Tuning a nanobody against the ribonuclease VapC

A surface that mixes acidic side chains, hydrophobic patches and exposed backbone sets a binder a chemical problem: it must cover the nonpolar parts while giving partners to the polar groups it takes from water. The site studied here, on ribonuclease VapC from Verrucomicrobiota, is such a surface. All structures and changes in binding below were computed, and none was checked by experiment.

Target sequence: MSKDLLLDTSVVIGHLRGSIDVLALANHQEELFLPLVALGELYKGALASNRPEHNRREIDDFLLIAGLLHPDSATADAYAYISVQLKCKGVPIPENDIWIAAVALECNMPLATRDAHFRKVDGLELIFW

Starting nanobody (VHH): QVQLVESGGGSVQAGGSLRLSCAASGSISSIKYMGWFRQAPGKEREGVAALRPKYGATYYANSVKGRFTVSLDNAKNTVYLQMNSLKPEDTALYYCAAATESTRWWQLEEQWSYWGQGTQVTVSA

Here is the predicted structure of the unmutated complex.
């Protein structure tokens, strides 16, 4: 059976810029999801760009084919666990990546990413595009 | 089989708010998506908002993003559509719908197996 996929910021940026095609790379039966913190990063990039309204519309159009995931207290538990383990191992990753990894672990979803930082998180199933 | 019953429609002035409710009964465990469609006079029925209960994921048409919120009360098997900052162009017959299959194309009405009878929303200028 196919697994639903969590996308990170890097994958969506690659899709919007045409360097990857998310719909071609994912199996046609796989549902696609985006964590809220990744949407925040995408919106921040749009606001900082030279075409903020255009880039916002492209992001919003992408959300027509990917569901938006909202954090809850279980997400916070996963975040805390990952954060402490990475600190104990001495291999920090950016805070937003810890939140994205927390969503992936909580939902038991593979994370599709272009970012090797996620290899540092134990128990995380990764798909590199 | 799934039965869907909508309520909460009505008339408001522009800028106002309404909350639609849709109670689901029957073979509820088969439901993968719940959502809202609307049909304005002379137009095709269009997807408004949807929710994936398994993950709590949400979907919105661009025309309603930031103004409408879809939510689910699991204890009541009821999905809600909170509609804020209503505009005259939001006037339509609003339908609750349920889908039993996975889909990336939530706005395609043919992907949805069960439909309510609709509740009218009218927004005056």
């Amino acid at each position: 059976m196919s697994k639903d996929l969590l996308l990170d910021t890097s994958v969506v940026i690659g899709h919007l810029r045409g360097s990857i095609d998310v719909l071609a790379l994912a199996n046609h039966q796989e549902e696609l999801f985006l964590p809220l913190v990744a949407l925040g990063e995408l919106y921040k990039g749009a606001l900082a760009s030279n075409r903020p309204e255009h880039n916002r519309r492209e992001i919003d159009d992408f959300l027509l084919i990917a569901g938006l995931l909202h954090p809850d207290s279980a997400t916070a538990d996963a975040y805390a666990y990952i954060s402490v383990q990475l600190k104990c191992k001495g291999v920090p990753i950016p805070e937003n990546d810890i939140w994205i990894a927390a969503v992936a672990l909580e939902c038991n979803m593979p994370l599709a990413t272009r970012d090797a930082h996620f290899r540092k998180v134990d128990g995380l199933e990764l798909i590199f595009w | 089989q799934v039965q869907l019953v909508e309520s909460g429609g009505g008339s408001v002035q522009a800028g106002g708010s309404l909350r639609l409710s849709c109670a689901a009964s029957g073979s509820i465990s088969s439901i993968k998506y719940m959502g809202w469609f609307r049909q304005a006079p002379g137009k095709e029925r269009e997807g408004v908002a949807a929710l994936r209960p398994k993950y709590g994921a949400t979907y919105y048409a661009n025309s309603v993003k930031g103004r409408f919120t879809v939510s689910l009360d699991n204890a009541k098997n009821t999905v809600y559509l909170q509609m804020n900052s209503l505009k005259p162009e939001d006037t339509a017959l609003y339908y609750c719908a349920a889908a039993t299959e996975s889909t990336r194309w939530w706005q395609l009405e043919e992907q949805w197996s069960y439909w309510g009878q609709g509740t009218q929303v009218t927004v005056s200028a």

Residues are numbered sequentially along each chain, without an antibody numbering scheme. Each step mutated the best design so far, called the parent, and was compared with it. Mutations always refer to the binder.

Step 1. Tyr55Ile/Thr58Met changed two CDR2 residues. Tyr55 hydrogen-bonded to the target's Asp4 and lay against Phe33, Cys107 and Met109, while Thr58 paired its backbone with target Leu68 and hydrogen-bonded to His70. Assessed against the target, the variant showed a large predicted loss in affinity. No reliable pose emerged. Removing an aromatic ring and both hydroxyls may have been too much, but the two effects could not be separated.

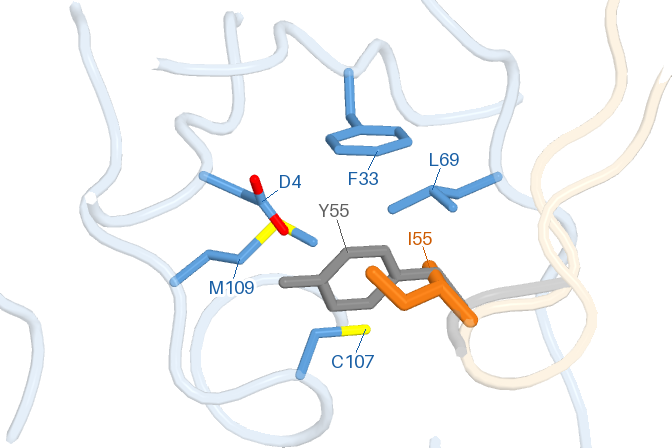
Tyr55Ile near target Asp4, Phe33, Leu69, Cys107 and Met109, with the old side chain gray, the new one orange and target residues blue. Only one of the repeated predictions is pictured each time, with dashes for its possible hydrogen bonds; some don't hold up in repeat predictions, and the text doesn't count them.

Step 2. Gly56Leu/Gln111Lys altered a CDR2 glycine that only grazed target Leu68 and His70, and a CDR3 glutamine with no lasting target contact. After these mutations, the binder was predicted to hold on more tightly than the parent. Neither new side chain engaged the target any further, although the binder's Tyr55 now also reached Leu69. A settled loop or added positive charge for an acidic site might have helped, but neither mutation could be credited alone. Both were carried forward.

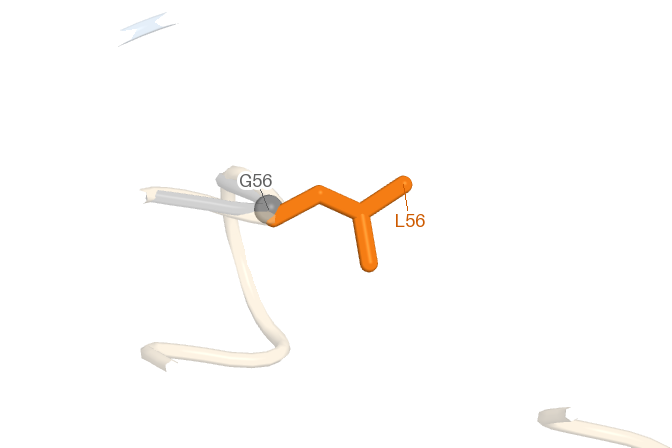
Gly56Leu, with no target residue close enough to be drawn.

Step 3. Trp105Pro replaced a CDR3 tryptophan that rested on the target's helical residues Leu23 and Ile65. When it was introduced into the parent, predicted binding improved. Pro105 sat against target Leu64 instead, and the binder's Trp106 now bonded to that leucine backbone to backbone. Binder Lys54 gained a salt bridge to Asp4, while Ser102 lost its hydrogen bond to Glu31. Shedding the bulky indole may have let the loop fit the helix better. This variant became the parent.

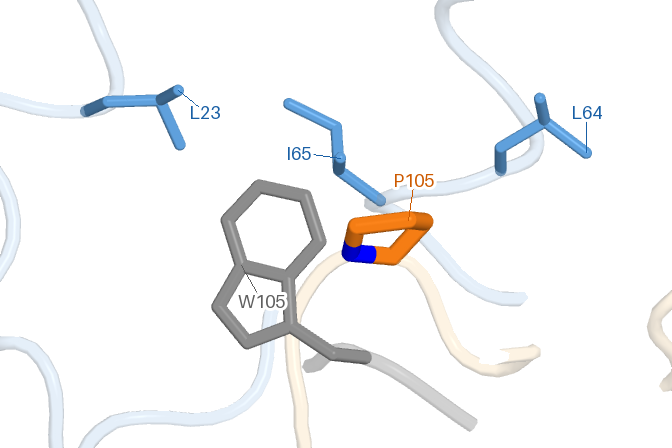
Trp105Pro beside target Leu23, Leu64 and Ile65.

Step 4. Lys32Leu removed a CDR1 charge that lay just within reach of target Glu31. The variant's computed affinity was lower than the parent's. Leu32 made no persistent contact, and several polar interactions shifted elsewhere. Even a loosely placed lysine can attract a carboxylate, which probably explained the cost. The parent was retained.

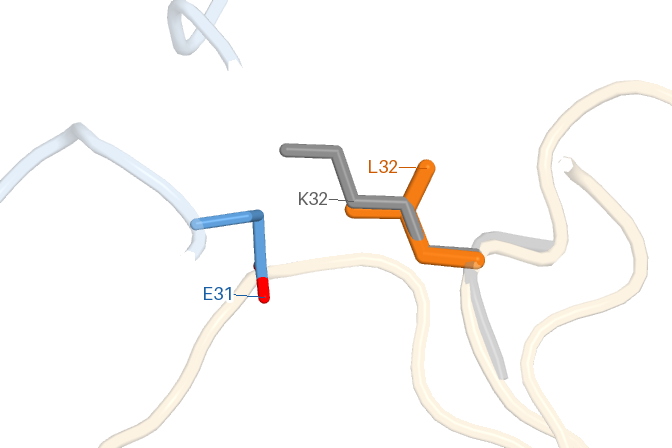
Lys32Leu near target Glu31.

Step 5. Pro53Ile changed a CDR2 residue that had no regular contact with the target. Relative to the parent, it made the modelled interaction stronger. Ile53 also stayed clear of the target. The binder's Tyr33 regained packing against Glu31 that it had lost in step 3, and the Lys54 salt bridge to Asp4 disappeared. These contacts did not clearly explain the gain, which may have come from freeing the loop's backbone. The mutation was kept.

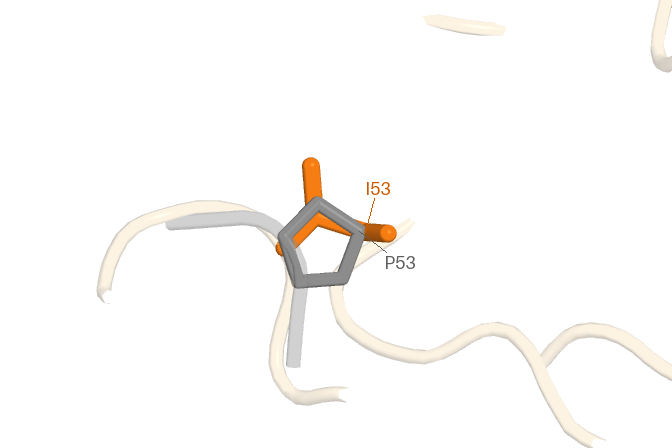
Pro53Ile, with no target residue near enough to show.

Step 6. Tyr55Phe/Arg104Val removed the hydroxyl that bonded to target Asp4, along with a CDR3 arginine that hydrogen-bonded to the backbone of target Asn27 and Glu30 and leaned on His28, Leu32 and Ile65. The pair amounted to a major downgrade in predicted binding. Phe55 preserved the ring's packing but had no hydrogen bond, and Val104 touched only Ile65. Binder Pro105 and Trp106 also lost contacts with Leu64. Hydrophobic packing apparently could not replace the polar anchors, though each mutation's share was unknown.

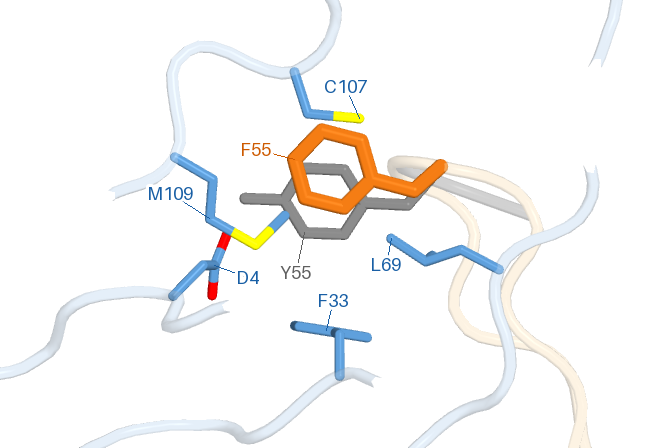
Tyr55Phe among target Asp4, Phe33, Leu69, Cys107 and Met109.

Step 7. Ala57Met lengthened a small CDR2 side chain that fitted against target Phe33 and Gly67. Tested against the target, the variant gave a large loss in computed affinity, and the complex could not be modelled with confidence. Ala57 lay next to the backbone pairing between binder Thr58 and target Leu68, where the chains came close, so there was probably no room for methionine.

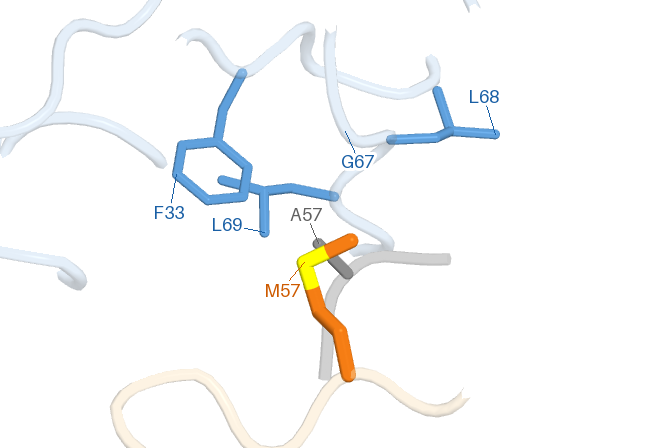
Ala57Met near target Phe33, Gly67, Leu68 and Leu69.

Step 8. Arg104Leu changed, on its own, the arginine that bonded to the backbone of target Asn27 and Glu30. Afterwards the binder was expected to hold the target more loosely than the parent did. Leu104 merely brushed Glu30, Glu31, Leu32 and Ile65, and binder Pro105 came away from Leu64. Like valine, leucine lacks the reach and hydrogen-bond donors that probably suited arginine to this target loop.

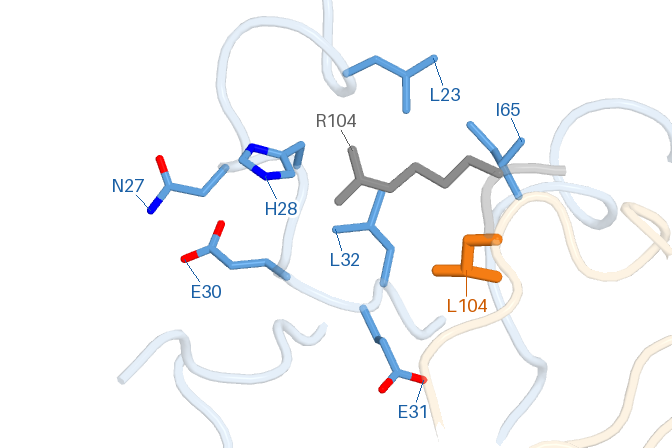
Arg104Leu near target Leu23, Asn27, His28, Glu30, Glu31, Leu32 and Ile65.

Step 9. Tyr59Gln replaced a CDR2 ring that covered target Ala66 and Gly67. When it entered the parent, predicted binding declined sharply. Gln59 still touched both residues and even added a hydrogen bond to the backbone of target Leu63. A flat ring may cover such small residues better than a flexible polar chain does, and a new hydrogen bond need not repay the cost of stripping water from its partners.

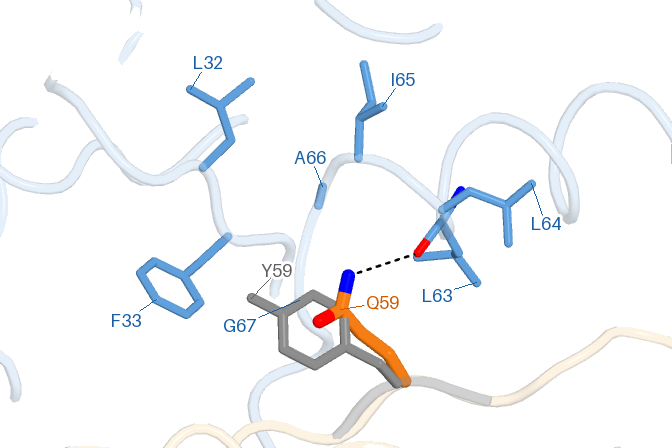
Tyr59Gln near target Phe33, Leu63, Ala66 and Gly67.

Step 10. Ala57Tyr put an aromatic ring where the alanine's methyl group met target Phe33 and Gly67. Modelled affinity was far lower than the parent's, and no dependable pose was found. Flexible methionine and rigid tyrosine had now fared alike here, which pointed to size as the likely obstacle.

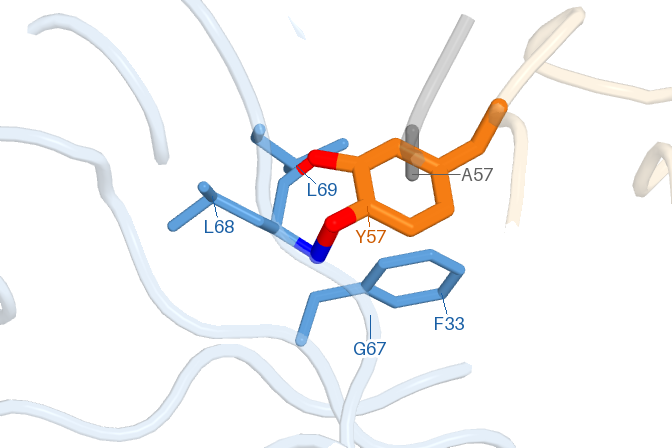
Ala57Tyr near target Phe33, Gly67, Leu68 and Leu69.

Step 11. Tyr55Trp enlarged the ring that bonded to target Asp4 and nestled among Phe33, Leu69, Cys107 and Met109. Compared with the parent, it made the predicted interaction weaker. Trp55 kept most of the packing but lost the Asp4 hydrogen bond and the Leu69 contact. This single mutation suggested that the patch favored tyrosine's particular shape and hydroxyl position over extra aromatic area.

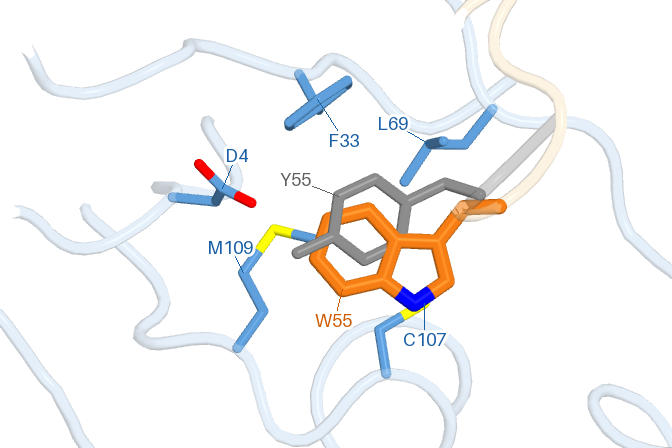
Tyr55Trp among target Asp4, Phe33, Leu69, Cys107 and Met109.

Step 12. Arg52Ala truncated a CDR2 arginine that, in this parent, formed salt bridges with both target Asp4 and Glu31 and lay against Phe33. It was a downgrade for computed binding. Ala52 was left with only a faint contact to Phe33. The likely cost was the loss of a positive group serving two carboxylates at once, together with the packing of its long stem.

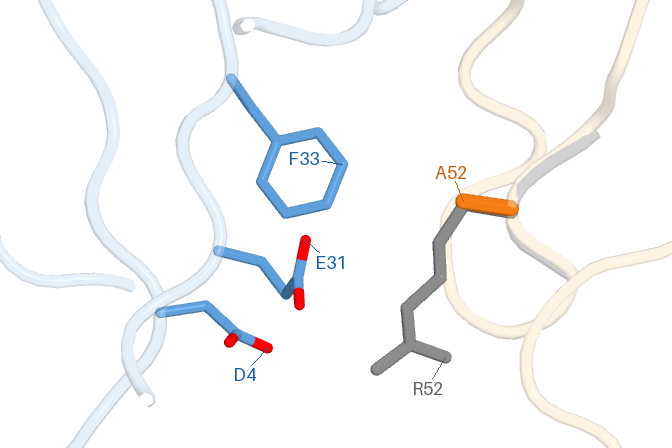
Arg52Ala near target Asp4, Glu31 and Phe33.

Step 13. Arg52Pro replaced the same link between target Asp4 and Glu31 with a compact ring. Against the target, this variant showed a large predicted loss in affinity. Pro52 touched Phe33 but formed neither salt bridge. Binder Leu56 gained contacts with target His70, while Ala57 left Gly67 and Pro105 left Leu64. Proline may have distorted CDR2 in addition to removing the charge, which would explain why it fared worse than alanine.

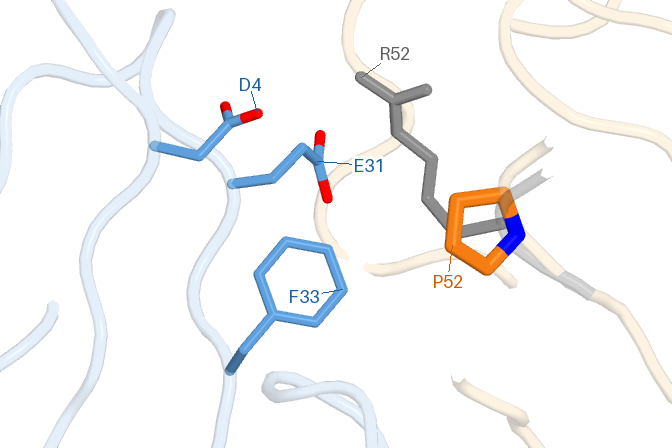
Arg52Pro near target Asp4, Glu31 and Phe33.

Step 14. Tyr33Leu changed a CDR1 tyrosine that both hydrogen-bonded to and rested on target Glu31. With this mutation, the binder's modelled grip was looser than the parent's. Leu33 had no sustained target contact. Binder Ser102 picked up a hydrogen bond to Glu31 and Lys54 a salt bridge to Asp4, but these apparently did not make up for tyrosine's combination of ring and hydroxyl.

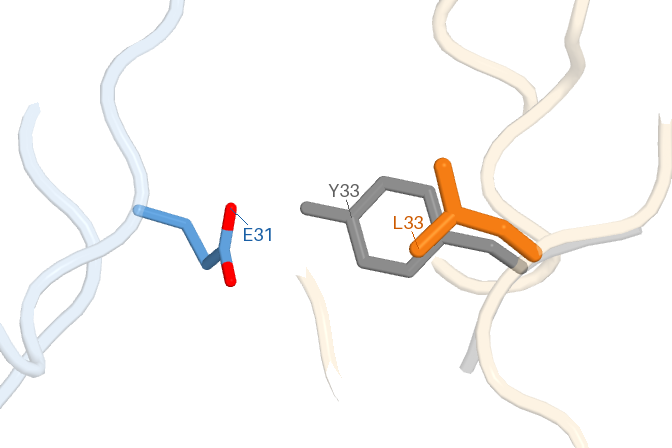
Tyr33Leu near target Glu31.

Step 15. Tyr33His/Leu56Ile altered that same partner of target Glu31 and the leucine that skimmed target Leu68 and His70. When the pair was introduced, predicted binding declined. His33 kept a hydrogen bond to Glu31 but lost the packing. Ile56 bonded backbone to backbone with His70 and touched His70 and Asp72, while binder Ala57 lost contact with Gly67. Either the smaller ring or a shift in CDR2 could have been responsible.

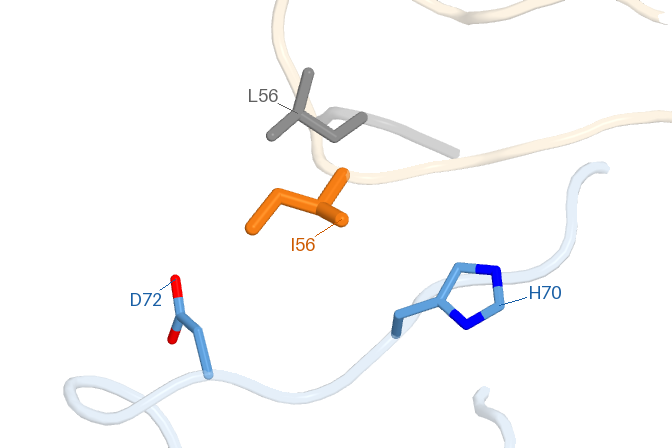
Leu56Ile beside target His70 and Asp72.

Step 16. Tyr55Leu/Arg104Phe replaced the tyrosine bonded to target Asp4 and the arginine bonded to the backbone of target Asn27 and Glu30. Expected affinity was much lower than for the parent, and the modelling settled on no trustworthy pose. Neither new side chain could donate a hydrogen bond, so, as in step 6, two separate anchors were probably weakened together.

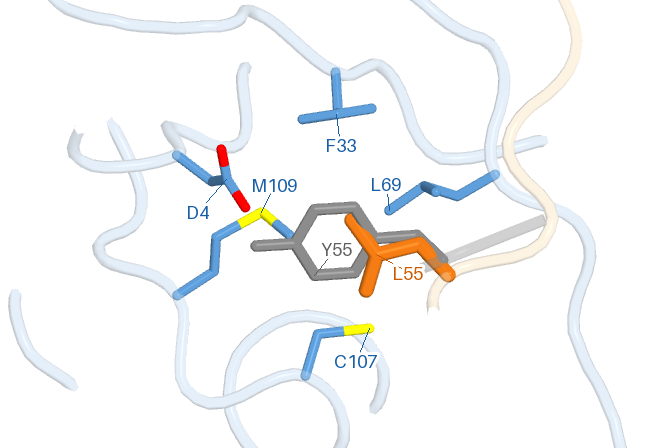
Tyr55Leu near target Asp4, Phe33, Leu69, Cys107 and Met109.

Step 17. Tyr59Arg/Ser102Arg placed arginines at the ring covering target Ala66 and Gly67 and at a CDR3 serine touching target Glu31. Relative to the parent, the computed interaction became far weaker, with no credible pose. Losing the ring may have been enough, given step 9, although crowding at position 102 was also possible. An acidic site evidently did not welcome positive charge everywhere.

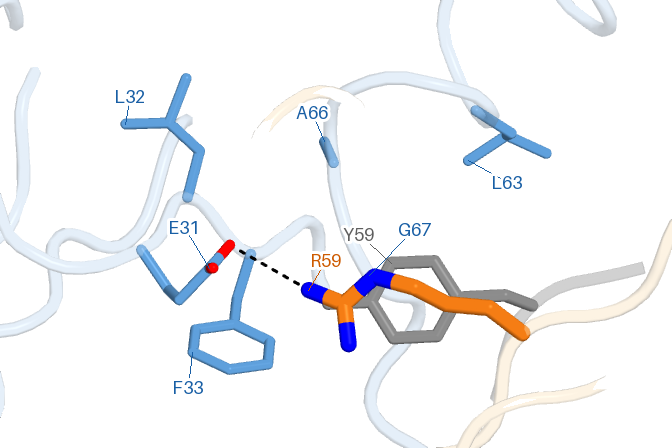
Tyr59Arg near target Glu31, Phe33, Leu63, Ala66 and Gly67.

Step 18. Pro105His exchanged the proline that sat against target Leu64. The mutation was about neutral for predicted binding. His105 only grazed Ile65, and binder Trp106 traded its backbone pairing and packing with Leu64 for a different hydrogen bond to that residue's backbone. Binder Ser102 bonded to Glu31 again. The gain in step 3 may therefore have owed more to removing tryptophan than to proline itself. The parent stayed unchanged.

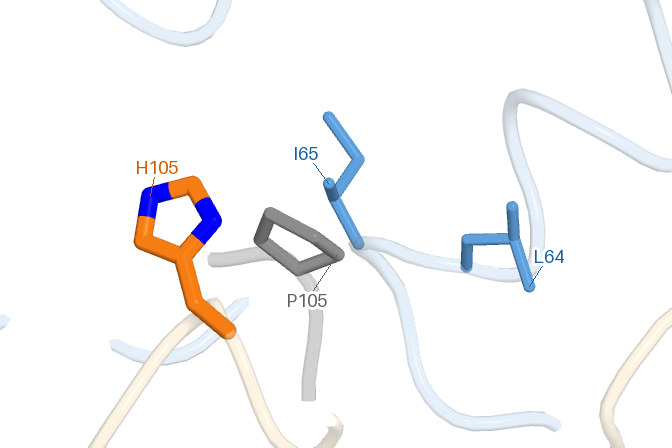
Pro105His beside target Leu64 and Ile65.

The best design overall was the parent produced in step 5, carrying Pro53Ile/Gly56Leu/Trp105Pro/Gln111Lys. Its interface was modelled with confidence, and its predicted binding was far better than the starting nanobody's.

Final sequence: QVQLVESGGGSVQAGGSLRLSCAASGSISSIKYMGWFRQAPGKEREGVAALRIKYLATYYANSVKGRFTVSLDNAKNTVYLQMNSLKPEDTALYYCAAATESTRPWQLEEKWSYWGQGTQVTVSA

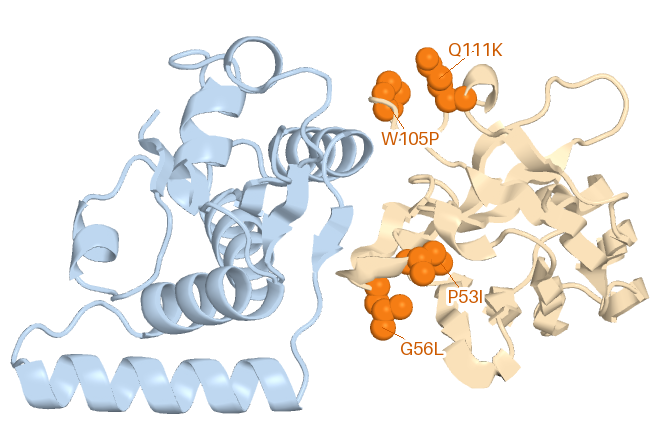
The final complex, with the target pale blue, the binder pale orange and the side chains that differ from the start as orange spheres.

For this target, the predictions favor a binder that surrounds Asp4 and Glu31 with well-placed partners: Arg52 bridging both, Tyr33 and Lys32 attending Glu31, and Tyr55 bonding to Asp4 while covering the hydrophobic patch around Phe33. They also favor a long hydrogen-bond donor, Arg104, at the target's Asn27 to Glu30 loop, a small residue at binder position 57, and a flat ring at 59 over target Ala66 and Gly67. Binder Thr58 and Trp106 supplied backbone pairing, and framework residues Asn62 and Lys65 met target Asp61 and Asp60, although none of these four was tested alone.

The predictions argue against replacing the polar anchors with purely hydrophobic side chains, adding bulk at 57, putting proline at 52 or placing a flexible polar chain at 59. They favor seeking gains beside the anchors, with a residue smaller than tryptophan at 105 and changes at positions such as 53 that hardly meet the target.